A binder at this site on the DUF4180 domain-containing protein from Hyphomicrobiales faces a mixed chemical problem. Aromatic side chains lie among charged and polar groups on helices and adjoining loops, so the binder has to cover the rings without leaving their polar neighbours buried and unpaired.

Target sequence: MPDLVFDPDGPIIARDGDVNDFISAGWDAGADRLVIPVSRLAPEFFKLSTGLAGAVLQKCTNYNFRVAIVGDIAVHTDKSGPLRDFVYESNKRGDVRFVASMGEL

Starting nanobody: QVQLVESGGGLVQAGGSLRLSCAASGSISSIVMMGWYRQAPGKQRELVAAIFLSGKTDYADSVKGRFTISRDNAKNTVYLQMNSLKPGDTAVYYCNLLGLSGGKKYQYWGQGTQVTVSS

This is the structural model for those sequences.
């Protein structure tokens, strides 16, 4: 079950269009899951009211990928009950996983 | 193997319209998405429009409301109707196909067709 793990350094996903390069790379690699470090995501991703998380994650799903977001997001979930709930439900479904480190995958 | 053949590019005045076609031929187990990318001189290639097996579509913000992607499943052909063209739409347009064969992901590209929009 091949993962494509993205480098922590590189362009930031700040709009849903920014994820297109990740998707293209995933198809070239034949990956089933895109592993995206938190450092590649704009802070707006973690503010549910922006709609960015929904847009980005739905696009990845439309392109037939599972997603793992890797990194410490406590700074965001400590400040937002709705985000904490979103992360919990997402992890429960498993198609999109939020994990603190690569070892949890 | 899959081959993609684009047609319909050319020179058009700003405000005009063009319709691109891309026909897929060959053997492929299933098509996940067909779509169009474009690359202008000195710029990186960018997604323009995509249509998925489900019928869902995806458009770049810069073309929403002006471009329409559609698909003829019987012909394995995708079309891009480009209305209200602007000089900034000048680029080589590439047909793109994402497919599965034996459960593996495959990506195919056309040779590209030039679209030039004069002011």
């Amino acid at each position: 079950m091949p993962d494509l793990v993205f480098d922590p350094d590189g362009p930031i996903i700040a709009r849903d269009g920014d994820v297109n390069d990740f998707i293209s790379a995933g198809w070239d690699a034949g990956a089933d899951r895109l592993v995206i470090p938190v450092s590649r995501l704009a802070p707006e991703f973690f503010k549910l009211s922006t709609g960015l998380a929904g847009a980005v994650l739905q696009k990845c799903t439309n392109y037939n990928f599972r997603v793992a977001i890797v990194g410490d997001i406590a700074v965001h979930t400590d400040k937002s009950g709705p985000l904490r709930d979103f992360v919990y439900e997402s992890n429960k479904r498993g198609d999109v996983r939020f994990v603190a480190s690569m070892g949890e995958l | 193997q899959v081959q993609l053949v684009e047609s319909g590019g050319g020179l058009v005045q700003a405000g005009g319209s063009l319709r691109l076609s891309c026909a897929a031929s060959g053997s492929i187990s299933s098509i996940v998405m067909m779509g169009w990318y474009r690359q202008a001189p000195g710029k990186q290639r960018e997604l323009v429009a995509a249509i998925f097996l489900s019928g869902k579509t995806d458009y770049a913000d810069s073309v929403k409301g002006r471009f329409t992607i559609s698909r003829d499943n019987a012909k394995n052909t995708v079309y891009l109707q480009m209305n209200s063209l602007k000089p900034g739409d000048t680029a080589v347009y590439y047909c793109n196909l994402l497919g599965l064969s034996g459960g593996k992901k495959y990506q195919y590209w056309g040779q590209g067709t030039q679209v030039t929009v004069s002011s």

All structures were computed, and the binding changes reflect a model's assessment of each predicted interface rather than measurements. Residues are numbered sequentially along each chain, not by an antibody scheme.

In the starting model, binder V32, M33, F52 and L98 gathered around target W27, N62 and Y63. Binder D58, D61 and K105 formed salt bridges with target K59, R15 and D32, respectively, and binder Q107 hydrogen-bonded to target D28.

## Mutant 1: K105R

K105, in CDR3, lay against target W27, N64 and F65, paired with D32, and hydrogen-bonded to the backbone of A31 and N64. Taken on its own, K105R appeared to favor binding in the prediction, and it became the running best.

The arginine gave up the salt bridge but added a hydrogen bond to the backbone of target Y63, and rested against W27, G30 and F65. Binder V32 also reached target Y63, while framework L47 left target N20. The broad guanidinium group may have suited this cluster of backbone carbonyls.

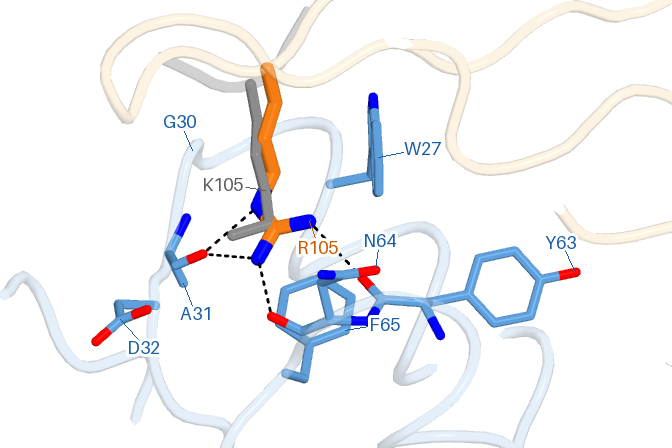
K105R beside target W27, G30, A31, D32 and Y63 to F65, with the old side chain gray, the new one orange and target residues blue. In every panel, a dashed line is a polar contact in that particular model; the discussion ignores those that don't recur across predictions.

## Mutant 2: M33Y/F52V/Y106V

M33 in CDR1 and F52 in CDR2 both touched target Y63, with F52 also meeting N62. Y106 in CDR3 made a backbone hydrogen bond to target W27. The M33Y/F52V/Y106V change was predicted to hurt binding severely and was dropped.

No reliable pose emerged. Enlarging one neighbour of target Y63 while shrinking another may have spoiled the fit, but the replacements were not tested separately.

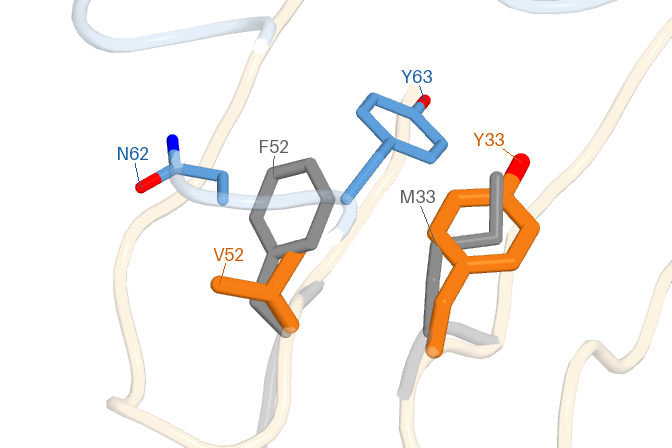
M33Y and F52V laid onto the earlier pose, beside target N62 and Y63.

## Mutant 3: V32I/R105L/Y106W

V32 in CDR1 contacted target W27 and Y63, R105 bonded to the target's backbone, and the main chain of Y106 bonded to target W27. The predicted consequence of V32I/R105L/Y106W was greatly weakened binding, so mutant 1 remained the running best.

The nanobody adopted a different pose, with I32 on target F86, L105 on target L57, Q58 and F86, and W106 without a steady partner. A leucine side chain cannot donate hydrogen bonds, which may have helped release CDR3 from its original site.

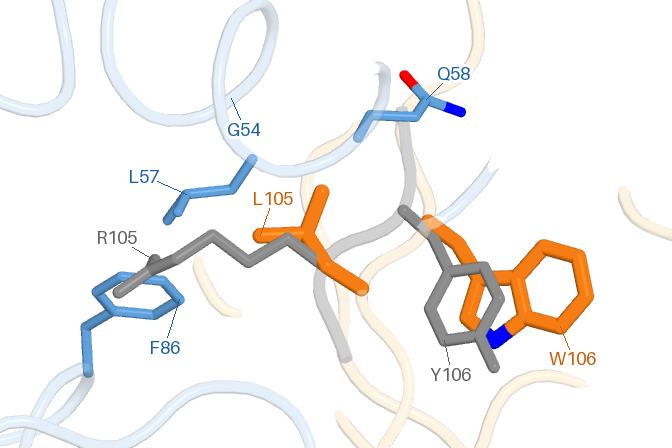
R105L and Y106W with target G54, L57, Q58 and F86, the old binder laid onto the new pose.

## Mutant 4: Y106Q

Y106 engaged target W27 through a backbone hydrogen bond. Carrying Y106Q, the modelled complex appeared less stable than the running best, and the mutant was set aside.

Glutamine kept that bond. Binder V32 and F52 lost their respective contacts with target Y63 and N62, while binder L47 met target N20 and Q107 bonded to target S24. The cost may therefore have been indirect, through looser packing elsewhere.

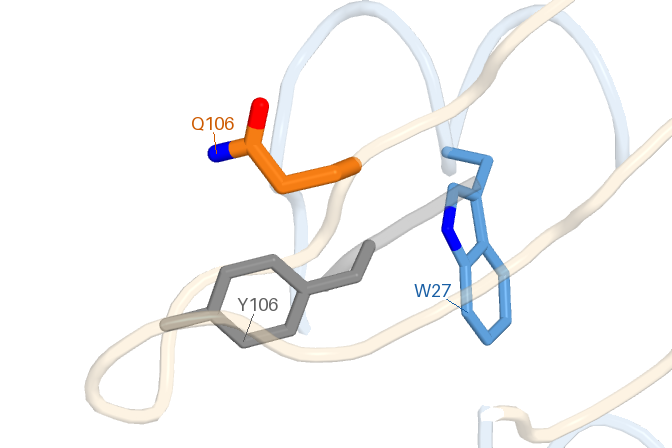
Y106Q beside target W27.

## Mutant 5: D58R/L98F/Y106E

D58 in CDR2 paired with target K59, although it also sat near the like charge of target D16. In CDR3, L98 touched target W27 and Y63, and Y106 bonded to W27 through its backbone. Variant D58R/L98F/Y106E was predicted to be strongly affinity-lowering and was not kept.

The binder could not be placed with confidence. In the earlier pose, arginine would face the positive charge of target K59, a plausible liability, though the other replacements may have contributed.

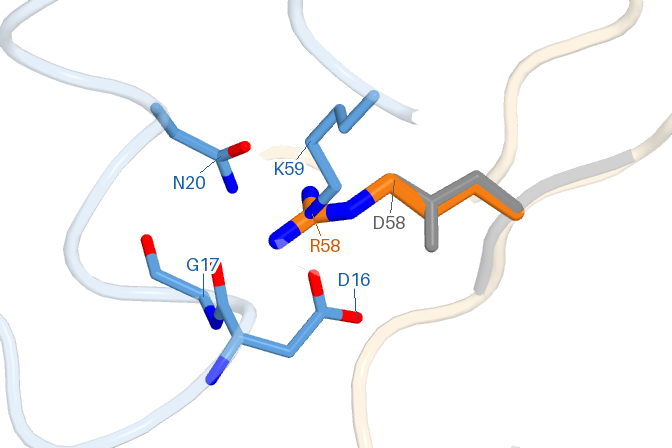
D58R laid onto the earlier pose, near target D16, G17, N20 and K59.

## Mutant 6: F52L/D58Q/R105M

F52 covered target N62 and Y63, D58 paired with target K59, and R105 bonded to the backbone of target A31, Y63 and N64. Taken as a set, F52L/D58Q/R105M appeared to disfavor predicted binding heavily, leaving the running best unchanged.

The model offered no dependable arrangement to inspect. Losing an aromatic ring, a charge pair and hydrogen-bond donors together probably weakened several attachment points.

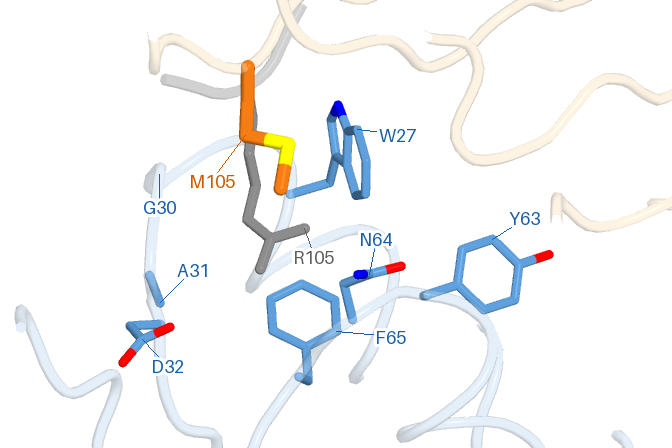
R105M laid onto the earlier pose, among target W27, G30 to D32 and Y63 to F65.

## Mutant 7: L100M/R105Y/Y106K

Within CDR3, L100 touched target N64, R105 lay against target W27, G30 and F65, and Y106 made its backbone bond to W27. The L100M/R105Y/Y106K change hurt computed binding badly and was discarded.

The pose was too uncertain to assign contacts. Tyrosine was unlikely to reproduce arginine's hydrogen bonds to the target backbone, but its share of the loss is unknown.

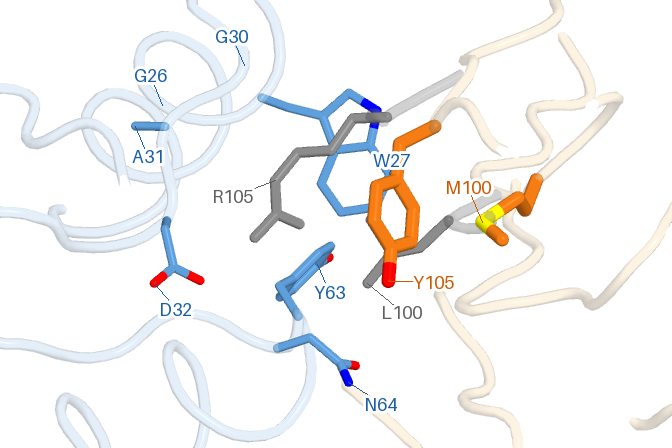
R105Y and L100M laid onto the earlier pose, with target residues including W27, A31, Y63 and N64.

## Mutant 8: L98K/L100I/R105K

L98 sat against target W27 and Y63, L100 against target N64, and R105 among the target's backbone carbonyls. The predicted consequence of L98K/L100I/R105K was strengthened binding, and all three were carried forward in the new running best.

K98 and I100 kept their predecessors' partners. K105 bonded to the backbone of target A31 and N64 without regaining the D32 salt bridge, and binder V32 lost target Y63. Lysine can lay its methylenes along an aromatic ring and offer a cation–π interaction, so K98 was a plausible contributor, although this mutant did not isolate it.

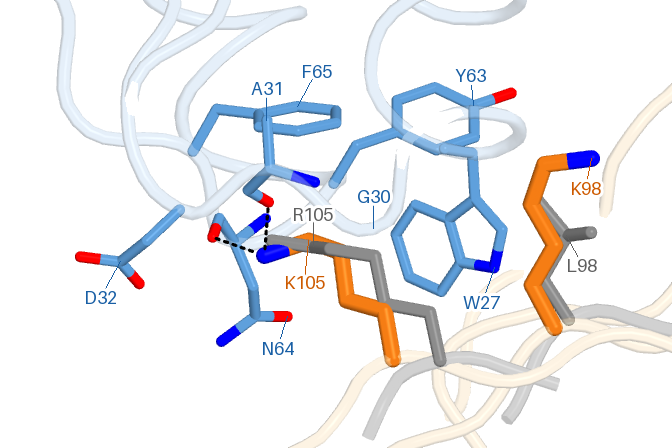
R105K and L98K with target W27, G30 to D32 and Y63 to F65.

## Mutant 9: G99V/Y106Q

G99 in CDR3 only grazed target W27, while Y106 still made its backbone bond to that residue. Carrying G99V/Y106Q, the modelled complex appeared more stable than the running best and took its place.

Both new residues made only marginal contact with target W27. Binder V32 regained target Y63, and I100 left target N64. These contacts do not readily explain the gain. Since Y106Q alone had been unfavorable, either V99 or the changes inherited from mutant 8 may have altered how the loop accommodated it.

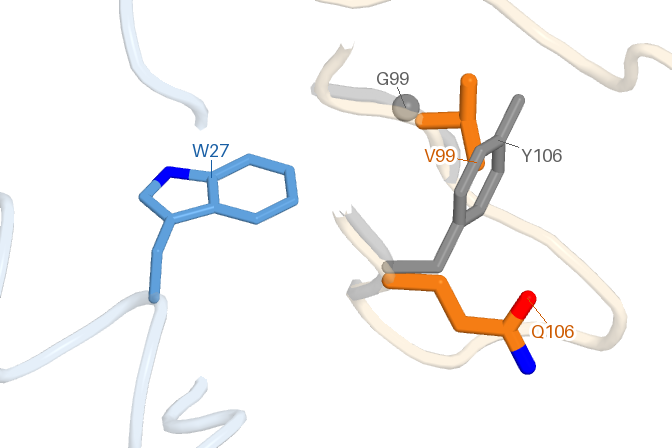
Y106Q and G99V beside target W27.

## Mutant 10: D58I

D58 supplied the salt bridge from CDR2 to target K59. Variant D58I was computed to be sharply affinity-lowering, and mutant 9 stayed the running best.

Isoleucine settled against target N20 and D21 as the pose shifted. Binder Y37 reached target D28 and F52 moved from target N62 to N20, but M33 lost target Y63 and framework D61 lost its salt bridge to target R15. The aspartate thus seemed to hold the wider interface in register.

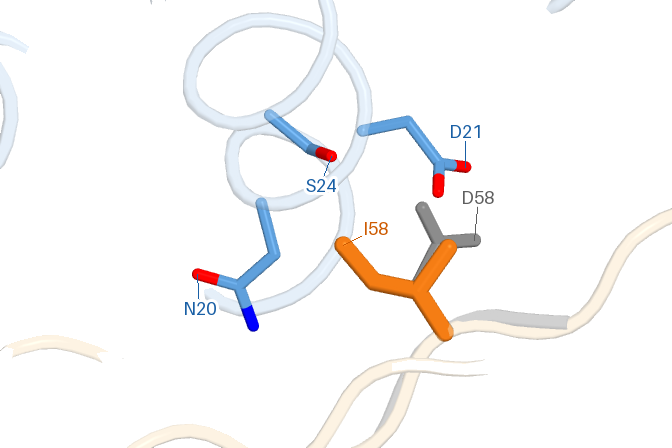
D58I with target N20, D21 and S24, the old binder laid onto the new pose.

## Mutant 11: K98Y

K98 lay against the rings of target W27 and Y63. Taken on its own, K98Y appeared to disfavor binding strongly in the model, and it was rejected.

Tyrosine kept both partners and added target I23. Binder L47 and Q107 gained target N20 and S24, respectively, while V32 lost target Y63. The added contacts did not compensate, suggesting that lysine's charge or flexibility mattered more than extra aromatic surface.

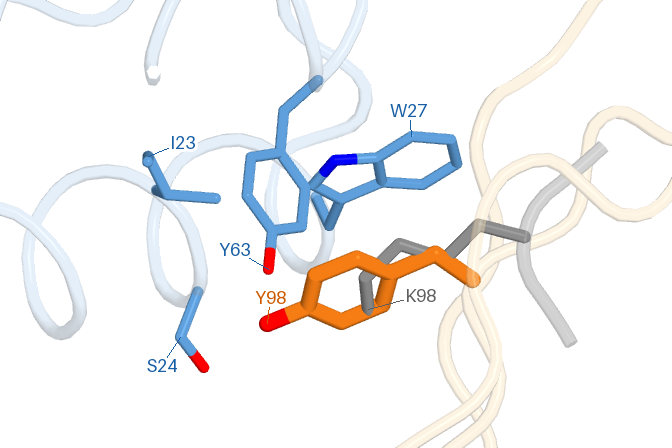
K98Y among target I23, S24, W27 and Y63.

## Mutant 12: K98L

This replacement restored the starting leucine where K98 met target W27 and Y63. The K98L change was predicted to hurt binding greatly, so lysine stayed.

Leucine touched the same rings, while binder V32 again lost target Y63 and L47 gained target N20. This reversion isolated the value of lysine in the current background. With both leucine and tyrosine faring poorly, a positive charge beside the rings was the simplest inference.

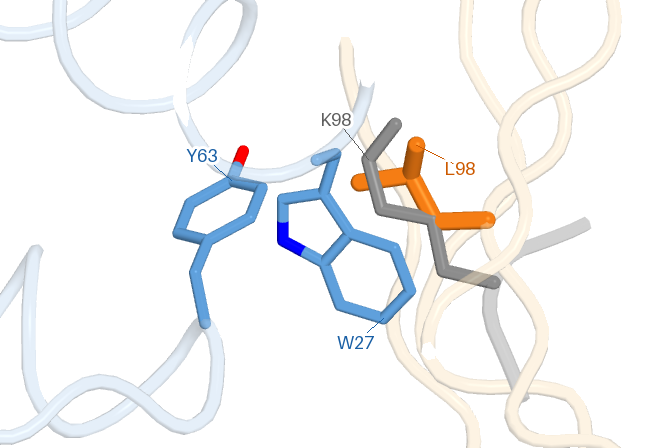
K98L beside target W27 and Y63.

## Mutant 13: K56Y/K98I

K56 in CDR2 brushed target Q58 and N62, and K98 rested on target W27 and Y63. The expected consequence of K56Y/K98I was much weaker binding, and neither replacement was retained.

The prediction did not settle on a trustworthy pose. Another uncharged residue at position 98 fitted the preceding pattern, though K56Y could also have been harmful.

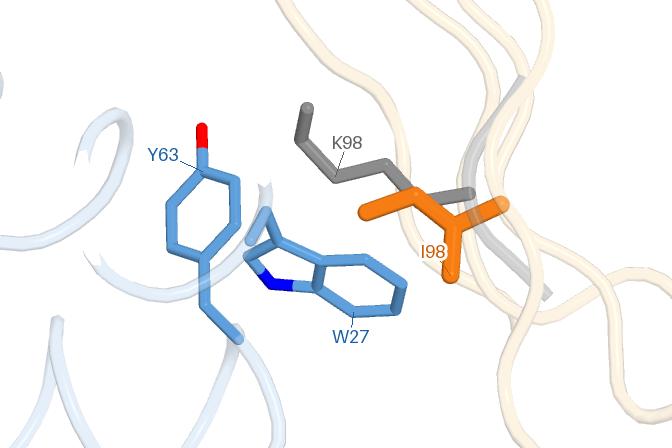
K98I laid onto the earlier pose, beside target W27 and Y63.

## Mutant 14: F52V/K105H

F52 spanned target N62 and Y63. K105 touched target W27, N64 and F65 and bonded to the backbone of A31 and N64. Carrying F52V/K105H, the predicted complex appeared far less stable than the running best and was dropped.

Histidine preserved lysine's contacts and added target D32, and binder I100 regained target N64, but V52 reached only target Y63. Reduced coverage by valine, the largely neutral state of histidine, or both could account for the loss.

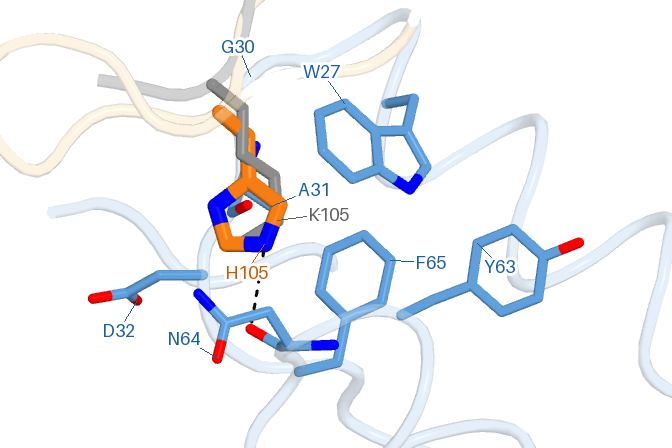
K105H among target W27, G30 to D32 and Y63 to F65.

## Mutant 15: K56T/D58G

In CDR2, K56 lightly contacted target Q58 and N62, while D58 paired with target K59. Variant K56T/D58G was modelled as markedly affinity-lowering and went no further.

T56 only skimmed target N20 and K59, and G58 had no consistent partner. Loss of the salt bridge was the likeliest cause, in line with D58I, although threonine's effect was not separated.

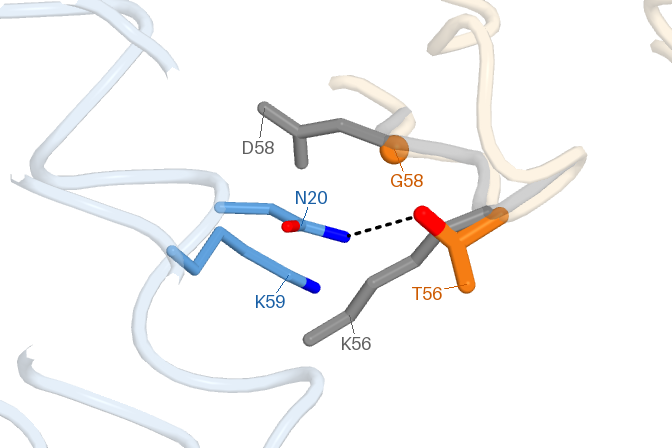
K56T and D58G with target N20 and K59, the old binder laid onto the new pose.

## Mutant 16: D58P/K105R

D58 held target K59, and K105 bonded to the backbone of target A31 and N64. Taken together, D58P/K105R appeared to disfavor computed binding severely, and the running best stood.

No credible pose was obtained. Arginine had been favorable in mutant 1, so suspicion fell mainly on proline, which removed the charge and could have distorted the strand.

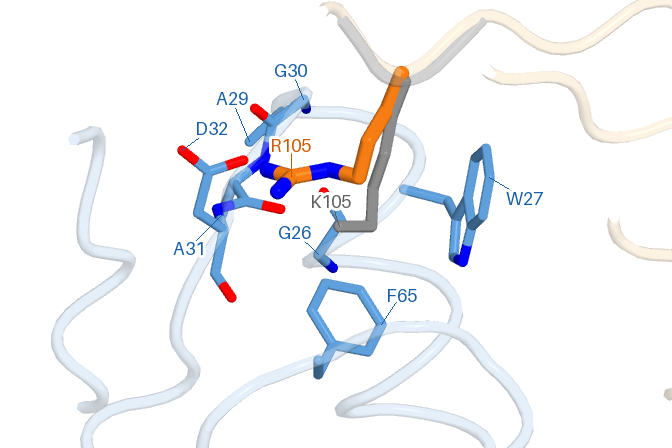
K105R laid onto the earlier pose, near target G26, W27, A29 to D32 and F65.

## The resulting design

Mutant 9 was the overall best, differing from the start by L98K/G99V/L100I/Y106Q. Its interface was modelled confidently, and its predicted binding was far better than that of the starting nanobody.

Final sequence: QVQLVESGGGLVQAGGSLRLSCAASGSISSIVMMGWYRQAPGKQRELVAAIFLSGKTDYADSVKGRFTISRDNAKNTVYLQMNSLKPGDTAVYYCNLKVISGGKKQQYWGQGTQVTVSS

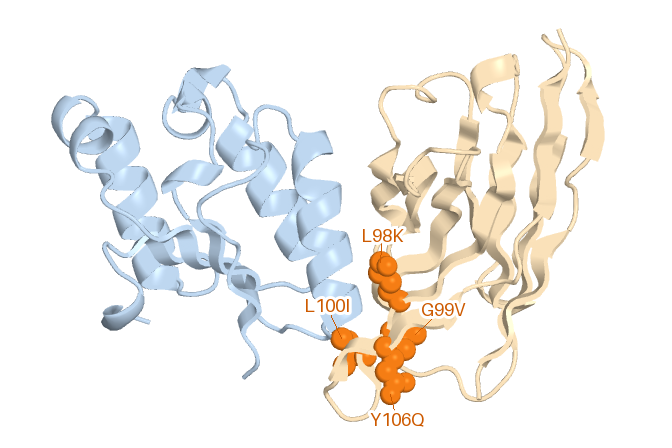
The whole final complex, with the target pale blue, the binder pale orange and side chains that differ from the start as orange spheres.

The predictions favored flexible, positively charged side chains around the target's aromatic patch. At binder position 98 that meant lysine, against target W27 and Y63. At 105 it meant lysine or, in the starting background, arginine, donating hydrogen bonds to the backbone of target A31 and N64. They also favored aspartate at binder position 58, opposite target K59. Binder V32, M33 and F52 supplied hydrophobic cover for target Y63, while D61 and Q107 paired with target R15 and D28, though none of these was tested alone.

The predictions argued most clearly against replacing binder K98 with an uncharged hydrophobic or aromatic residue, and against removing the D58 carboxylate. Shrinking F52 or giving up the cation at 105 also accompanied large predicted losses, but always alongside other replacements.